The starting design was a 124-residue nanobody (VHH) directed at a glutaredoxin-like protein from Saccharomycetales.

Target sequence: MRISQYLLKSVTFYTRPQCGLCGTAKTNLMAAGKTVPFDYKEVNIDEPENKEFYDLYAFDVPVMKFEDGSSEKIVMHRITTEQAIETLNSL

Starting nanobody: QVKLEESGGGSVQTGGSLRLTCAASGRTEDTYVMGWFRQAPGKEREFVSGIVWSNGITGYADSVKGRFTISRDNAKNTVDLQMNSLKPEDTAIYYCAANDRSSGRPRAEYFDYWGQGTQVTVSS

Predicted starting complex, target first:
């Protein structure tokens, strides 16, 4: 059995409770998933186990890391549904 | 372009409070993060706290979380650091810093503008 093509693409959404932009970005990202499916992971960087991501992204949330196993792209702050689709397709 | 001037430093006993202010003249729409670093004798300059100017997102070093609060006043172009429950290990020169990049990390090399520093001394 092989992992389907959809399971090879993932988006990690780095977020914080105090993040005014995160709700809109997540809504737009999840809408893109209706067109280009991906595995969704959410990381709350304020949690103690996630300190390495706090040290990288505390000022830049939301941070969205798009991956397909061999390439990655990072989008910060804002994303539209169209931009998310384009980013997924460009992996 | 942006010039940073710190005030509010001084001496206090353990458990005391101080409020630092950084006045930012010449700040433009390009300013992204403003914040505070500190340097104790014989140590590297370390991040204390920062705030994203446009939306108020804050960051704190683990050693100060829950004790220090950063805030901004857009009308006055100032950033304040309220320091409560001070400890002797908080003794350092405190520097205001700013960057005008499109992203920032809580590390000194990501900040382009620096004040002259203000001494904070916490006695036992």
């Amino acid at each position: 059995m092989r992992i389907s093509q959809y399971l090879l693409k993932s988006v990690t959404f780095y977020t914080r409770p105090q993040c005014g932009l995160c709700g809109t970005a997540k809504t737009n990202l999840m809408a893109a998933g209706k067109t280009v499916p991906f595995d969704y992971k959410e990381v709350n960087i304020d949690e103690p186990e996630n300190k390495e991501f706090y040290d990288l992204y505390a000022f830049d949330v939301p941070v969205m890391k798009f991956e397909d196993g061999s390439s990655e792209k990072i989008v910060m702050h804002r994303i539209t549904t169209e931009q998310a689709i384009e980013t997924l397709n460009s992996l | 372009q942006v010039k940073l001037e710190e005030s509010g430093g001084g001496s206090v006993q353990t458990g005391g409070s101080l409020r630092l202010t950084c006045a930012a003249s010449g700040r433009t729409e390009d300013t992204y993060v403003m914040g505070w670093f500190r340097q104790a004798p014989g140590k590297e300059r370390e991040f204390v706290s920062g705030i994203v100017w446009s939306n108020g997102i804050t960051g704190y070093a683990d050693s100060v979380k829950g004790r220090f609060t950063i805030s901004r006043d857009n009308a006055k172009n100032t950033v304040d650091l309220q320091m409560n429950s001070l400890k002797p290990e908080d003794t350092a020169i405190y520097y205001c810093a700013a960057n005008d990049r499109s992203s920032g990390r809580p590390r000194a090399e990501y900040f382009d503008y620096w004040g002259q520093g203000t001494q904070v001394t916490v006695s036992s």

Every structure here was computed, and every reported effect rests on a prediction of interface quality, not a measurement. Numbering is sequential along each chain and follows no antibody scheme.

The nanobody gathered V33, F47, V52 and P106 around target F59, a helical residue. Binder Y32 hydrogen-bonded to the target's F59 backbone, D60 and H77, while the backbones of binder T58, Y60 and G104 bonded to target R16, Y54 and D60, respectively. At the edges, binder D62 formed a salt bridge with target K51, and binder R105 lay against target L56. This design was the first lead, and all swaps were made in the binder.

## Variant 1: G50R, I57L, G104Q, R105Y

The binder with G50R, I57L, G104Q and R105Y was predicted to underperform the current lead by a wide margin. It could not be placed reliably, so its contacts were unknown. Binder G50 had grazed target F59, and G104 had bonded to target D60. Long side chains may have crowded these sites, but no swap was tested separately.

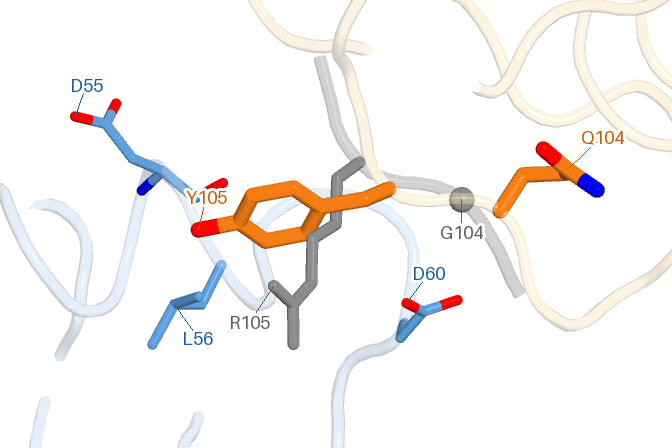
R105Y and G104Q laid onto the earlier pose near target D55, L56 and D60, with old side chains gray, new ones orange and target residues blue. In every panel, a dashed line is a polar contact in that particular model; a bond that most other predictions lack is treated as absent in the text.

## Variant 2: R101F

Against the current lead, R101F was predicted to leave a much poorer binder. This CDR3 arginine had made no consistent target contact, and the variant had no dependable pose, so contacts did not explain the loss. An effect on the loop's shape was one possibility.

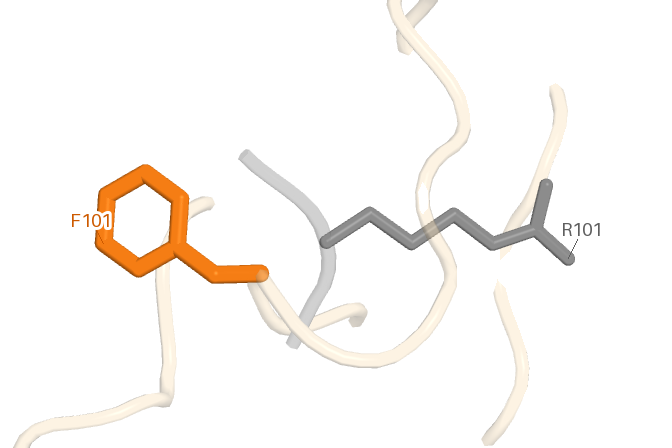
R101F laid onto the earlier pose, with no target residue close enough to draw.

## Variant 3: Y32K, V52I, T58D, S103R

According to the structural model, Y32K, V52I, T58D and S103R together decreased binding to the target. The resulting pose was uncertain. Lysine removed the CDR1 tyrosine that had bonded to target F59, D60 and H77, a plausible cost, though the other swaps also touched residues at the interface.

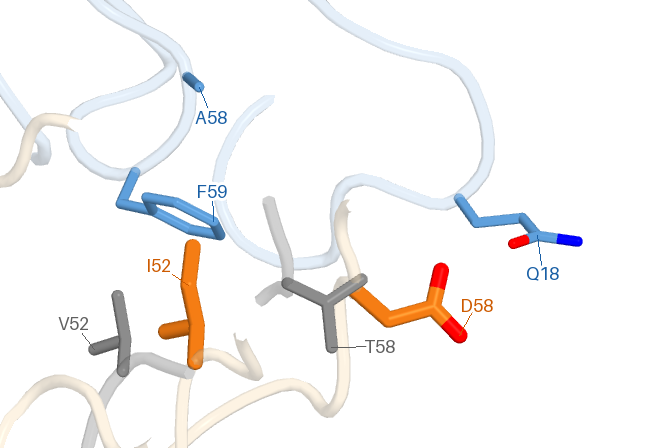
T58D and V52I near target Q18, A58 and F59.

## Variant 4: I51V, V52R, G59Q, R105K

With I51V, V52R, G59Q and R105K, the binder's predicted hold on the target tightened. In CDR2, valine 52 had simply rested against target F59. Arginine kept that contact, reached target H77 and bonded to the F59 backbone, as suits a long side chain with a hydrogen-donating tip. Binder Q59 settled against target Y54, A58 and F59, while V51, like the isoleucine before it, only brushed F59.

In CDR3, K105 bonded to the backbone of target L56 and formed a salt bridge with target D60, which also gained a hydrogen bond from binder S103. The credit could not be divided, and all four swaps entered the new lead.

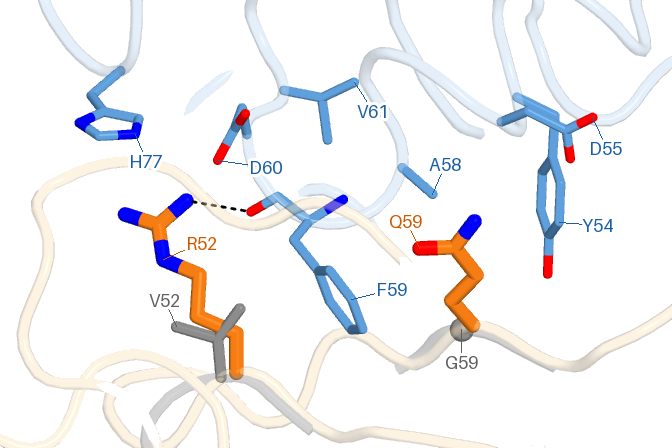
V52R and G59Q among target Y54, D55, A58, F59, D60, V61 and H77.

## Variant 5: Y32W, S102R, S103T, G104V

Y32W, S102R, S103T and G104V were predicted to make binding far weaker than in the current lead. No trustworthy pose emerged. Binder Y32, S103 and G104 had all hydrogen-bonded to target D60, and S102 had sat close by. Enlarging them all may have overfilled this polar patch.

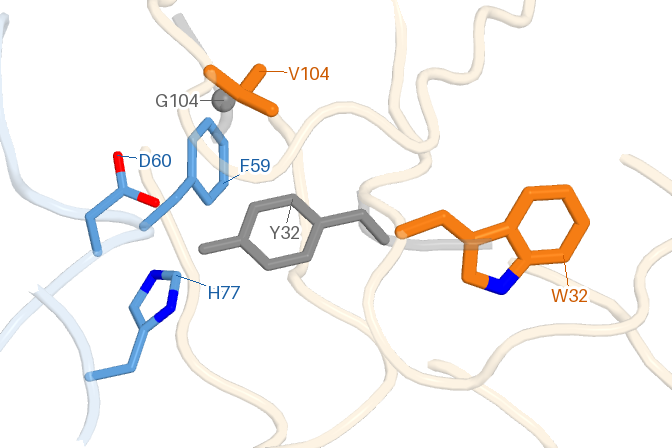
G104V and Y32W near target F59, D60 and H77.

## Variant 6: T58L

Per the model, binding after T58L moved sharply downward from the current lead, and the binder lost its defined placement. This CDR2 threonine had bonded to target R16 through its backbone, which leucine also has. The contact therefore did not explain the result, although a small polar side chain may have helped position that backbone.

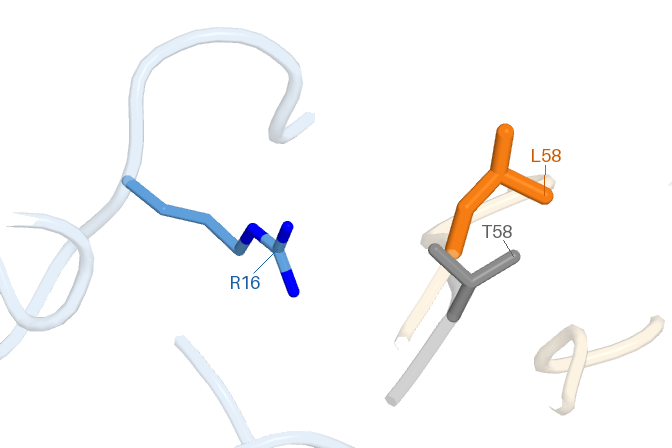
T58L beside target R16.

## Variant 7: R101F

The binder with R101F, this time built on variant 4, was predicted to fall far short of the current lead. Again the arginine had no stable target partner and the variant no reliable pose. The repeat suggested that this position mattered indirectly.

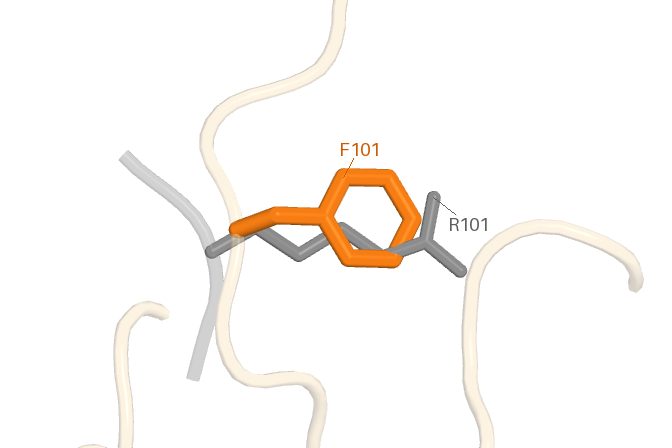
R101F, with no target residue within drawing range.

## Variant 8: R52H

Against the current lead, R52H was predicted to give a much poorer binder, with no settled pose. The arginine had lain against target F59 and H77 while bonding to the F59 backbone. Histidine, shorter and mostly uncharged, probably could not reproduce that reach.

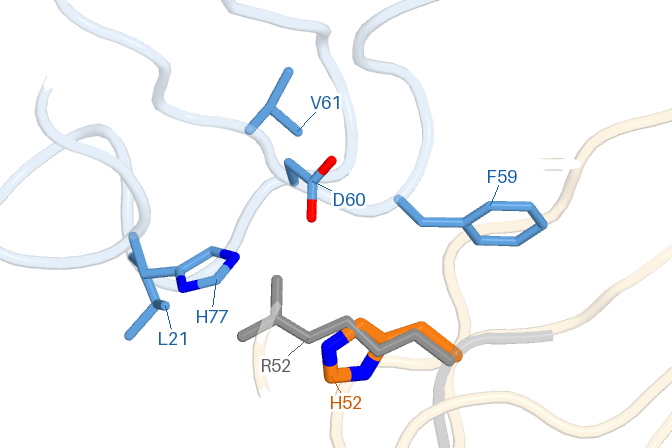
R52H near target L21, F59, D60, V61 and H77.

## Variant 9: N55D

According to the structural model, N55D increased binding to the target. The CDR2 asparagine had made no lasting contact, whereas aspartate nestled against target G20 and hydrogen-bonded to its backbone. There a target loop runs into a helix, and exposed backbone NH groups at such sites often suit a carboxylate, a likely reason for the gain.

Binder R52 also reached target L21. Binder Y32 and S103 lost their bonds to target D60, and binder K65 left target Y54, yet the variant became the lead.

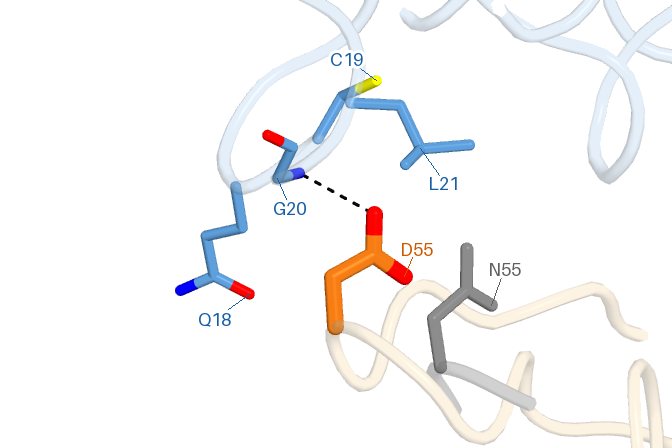
N55D beside target Q18, C19, G20 and L21.

## Variant 10: E29D, S54A, Q59G, R107L

With E29D, S54A, Q59G and R107L, the modelled hold on the target tightened. In CDR3, R107 had lacked a steady partner, but leucine lay against target D55 and F59 and made a backbone-to-backbone hydrogen bond with that aspartate. Its nonpolar side chain plausibly suited the phenyl ring. Binder A54 newly skimmed target L21 and R78, position 29 stayed out of contact, and restoring G59 gave up the glutamine's packing.

Elsewhere, binder D30 formed a salt bridge with target R78, binder T31 met target H77, and binder D55 added a bond to the target's L21 backbone. Binder Y32 and K105 lost their bonds to the target backbone, and I57 left target Q18. The four swaps were carried forward together, with no single one shown to be responsible.

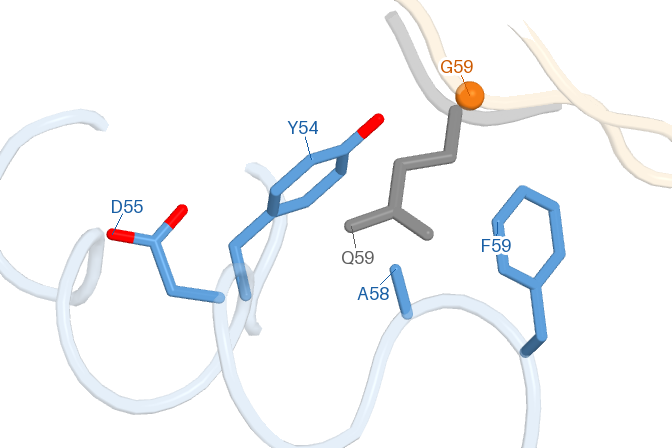
Q59G near target Y54, D55, A58 and F59.

## Variant 11: S103I, P106R, L107E, Y110R

S103I, P106R, L107E and Y110R left predicted binding roughly equivalent to that of the current lead. Binder I103 gained packing with target F59. Binder R106 traded proline's contact with target L56 for target Y54 and F59, plus a salt bridge to target D55. However, E107 and R110 both disengaged, forfeiting the leucine's contacts and the tyrosine's hold on target F59 and D60. Gains and losses apparently cancelled, and the lead stayed.

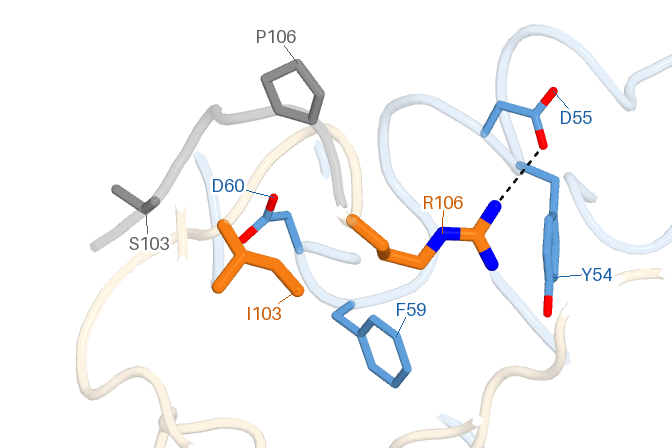
P106R and S103I near target Y54, D55, F59 and D60, with the old binder laid onto the new pose.

## Variant 12: V51I, R52V, D55N, Y110E

Per the model, binding after V51I, R52V, D55N and Y110E dropped far below the current lead, leaving no credible pose. The reversions removed the CDR2 side chains that had bonded to the target backbone at F59, V61, G20 and L21. Y110E also put an acid where tyrosine had met target D60. Any of these could have contributed.

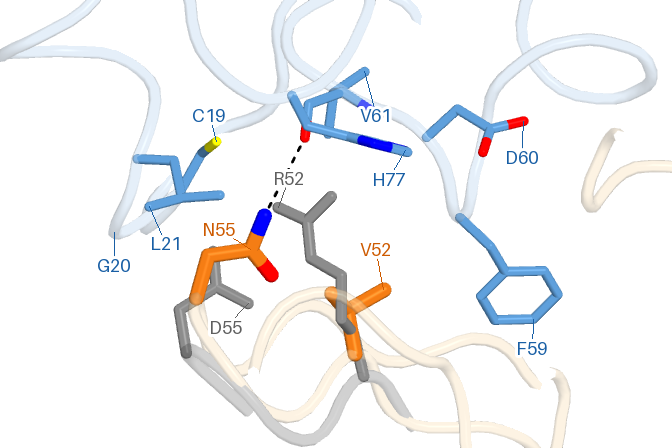
D55N and R52V near target C19, G20, L21, F59, D60, V61 and H77.

## Variant 13: V33M, G50I, T58E, S103D

The binder with V33M, G50I, T58E and S103D was predicted to underperform the current lead badly. Binder M33 and I50 both pressed against target F59, E58 kept the backbone bond to target R16, and D103 sat near the like-charged target D60.

Binder Y32, S102 and K105 gained polar contacts, but the links from binder D30, T31 and G104 to target R78, H77 and D60 disappeared. Extra bulk around F59 may have shifted the binder, and charge repulsion may have added to the cost.

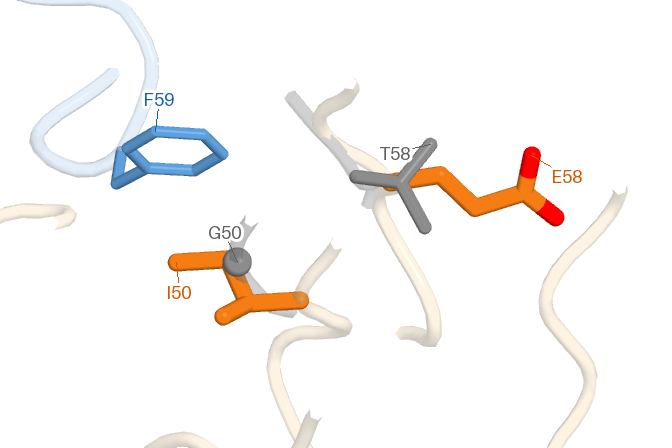
T58E and G50I, shown with target F59.

## Variant 14: R52Q

Against the current lead, R52Q was predicted to leave a far poorer binder. Arginine had rested on target L21 and bonded to the backbone of target F59 and V61, whereas glutamine only grazed L21 and F59. Binder D55 gained contact with target L21, but binder G104 lost its bond to target D60. As with histidine, polarity without arginine's length and charge seemed insufficient.

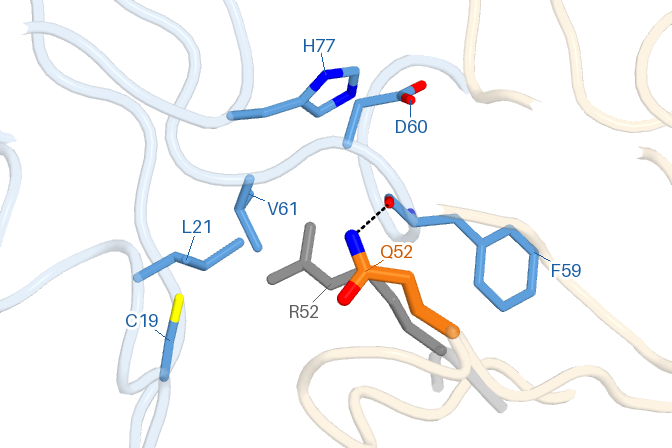
R52Q near target C19, L21, F59, D60, V61 and H77.

## Variant 15: R52V, I57Y, S103R, G104K

According to the structural model, R52V, I57Y, S103R and G104K greatly decreased binding, and the complex had no clear arrangement. Losing R52 might have been enough. Tyrosine also added bulk where binder I57 had fitted against target R16 and C19, and the basic residues offered no evident rescue near target D60.

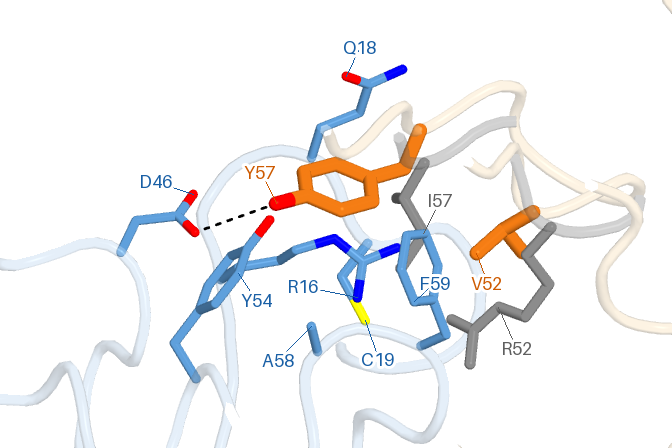
I57Y and R52V near target R16, Q18, C19, D46, Y54, A58 and F59.

## Variant 16: V33N

With V33N, the predicted hold on the target loosened. The CDR1 valine had sat snugly against target F59, but asparagine made only glancing contact, and binder T31 lost touch with target H77. A polar amide was probably a poorer partner for the aromatic ring.

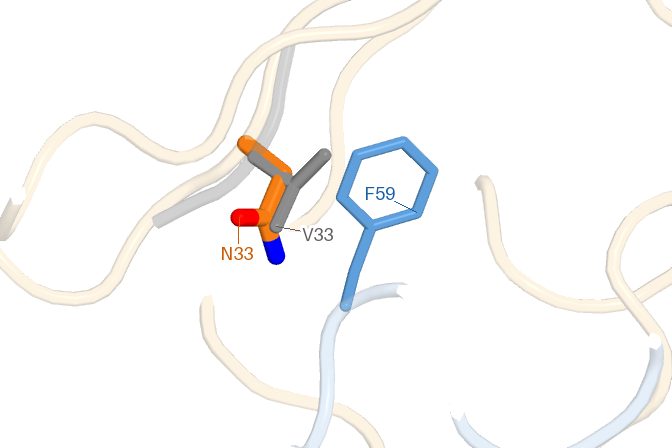
V33N beside target F59.

## Variant 17: V33A, D55N, I57V, P106I

V33A, D55N, I57V and P106I made predicted binding much weaker than in the current lead, with no convincing pose. The set trimmed side chains facing target F59, R16 and C19, neutralized the aspartate at target G20, and replaced the rigid proline beside target L56. Only the aspartate's value had been isolated earlier.

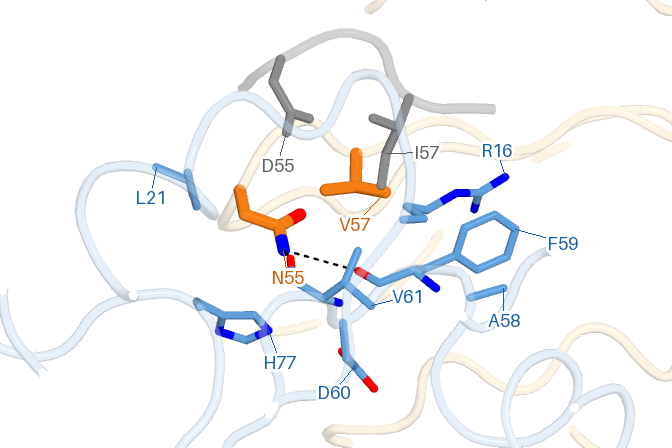
I57V and D55N near target R16, L21, A58, F59, D60, V61 and H77.

## Variant 18: V33P, V51P, L107R, Y110F

Per the model, binding after V33P, V51P, L107R and Y110F moved steeply downward, and placement became unreliable. Prolines may have distorted the binder's strands beside target F59. The other swaps removed the leucine contacting that ring and the hydroxyl that probably bonded to target D60, so the cause remained unresolved.

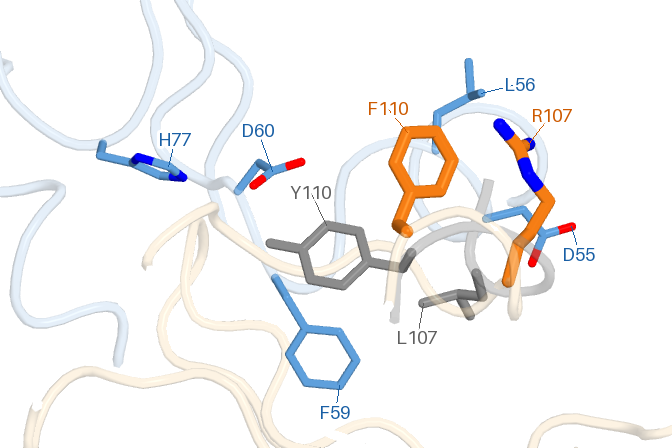
L107R and Y110F laid onto the earlier pose near target D55, L56, F59, D60 and H77.

## The final design and what the predictions favored

Variant 10 was the best overall, carrying E29D, I51V, V52R, S54A, N55D, R105K and R107L relative to the start. Its predicted binding was far better than the starting design's, although the modelled interface was only moderately certain.

Final nanobody: QVKLEESGGGSVQTGGSLRLTCAASGRTDDTYVMGWFRQAPGKEREFVSGVRWADGITGYADSVKGRFTISRDNAKNTVDLQMNSLKPEDTAIYYCAANDRSSGKPLAEYFDYWGQGTQVTVSS

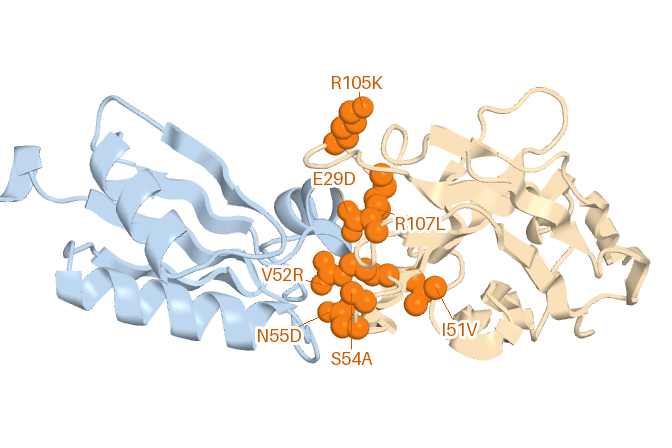
The final complex, with the target pale blue, the binder pale orange and side chains that differ from the start as orange spheres.

The predictions favored nonpolar and aromatic side chains around target F59, supplied by binder V33, F47, L107 and Y110, although a different CDR3 arrangement fared about as well. The clearest preferences were in CDR2: arginine at binder 52, reaching the backbone of target F59 and V61, and aspartate at binder 55, meeting the backbone of target G20 and L21. Around these, binder I57 covered target R16 and C19, binder D30 paired with target R78, and the backbones of binder T58, Y60 and G104 bonded to target R16, Y54 and D60.

The predictions disfavored shorter replacements for binder R52, asparagine at 33, leucine at 58 and phenylalanine at 101, even though R101 made no steady contact. Enlarging binder G50 or G104 also accompanied large losses each time, but only alongside other swaps, so the case for keeping those glycines was less certain.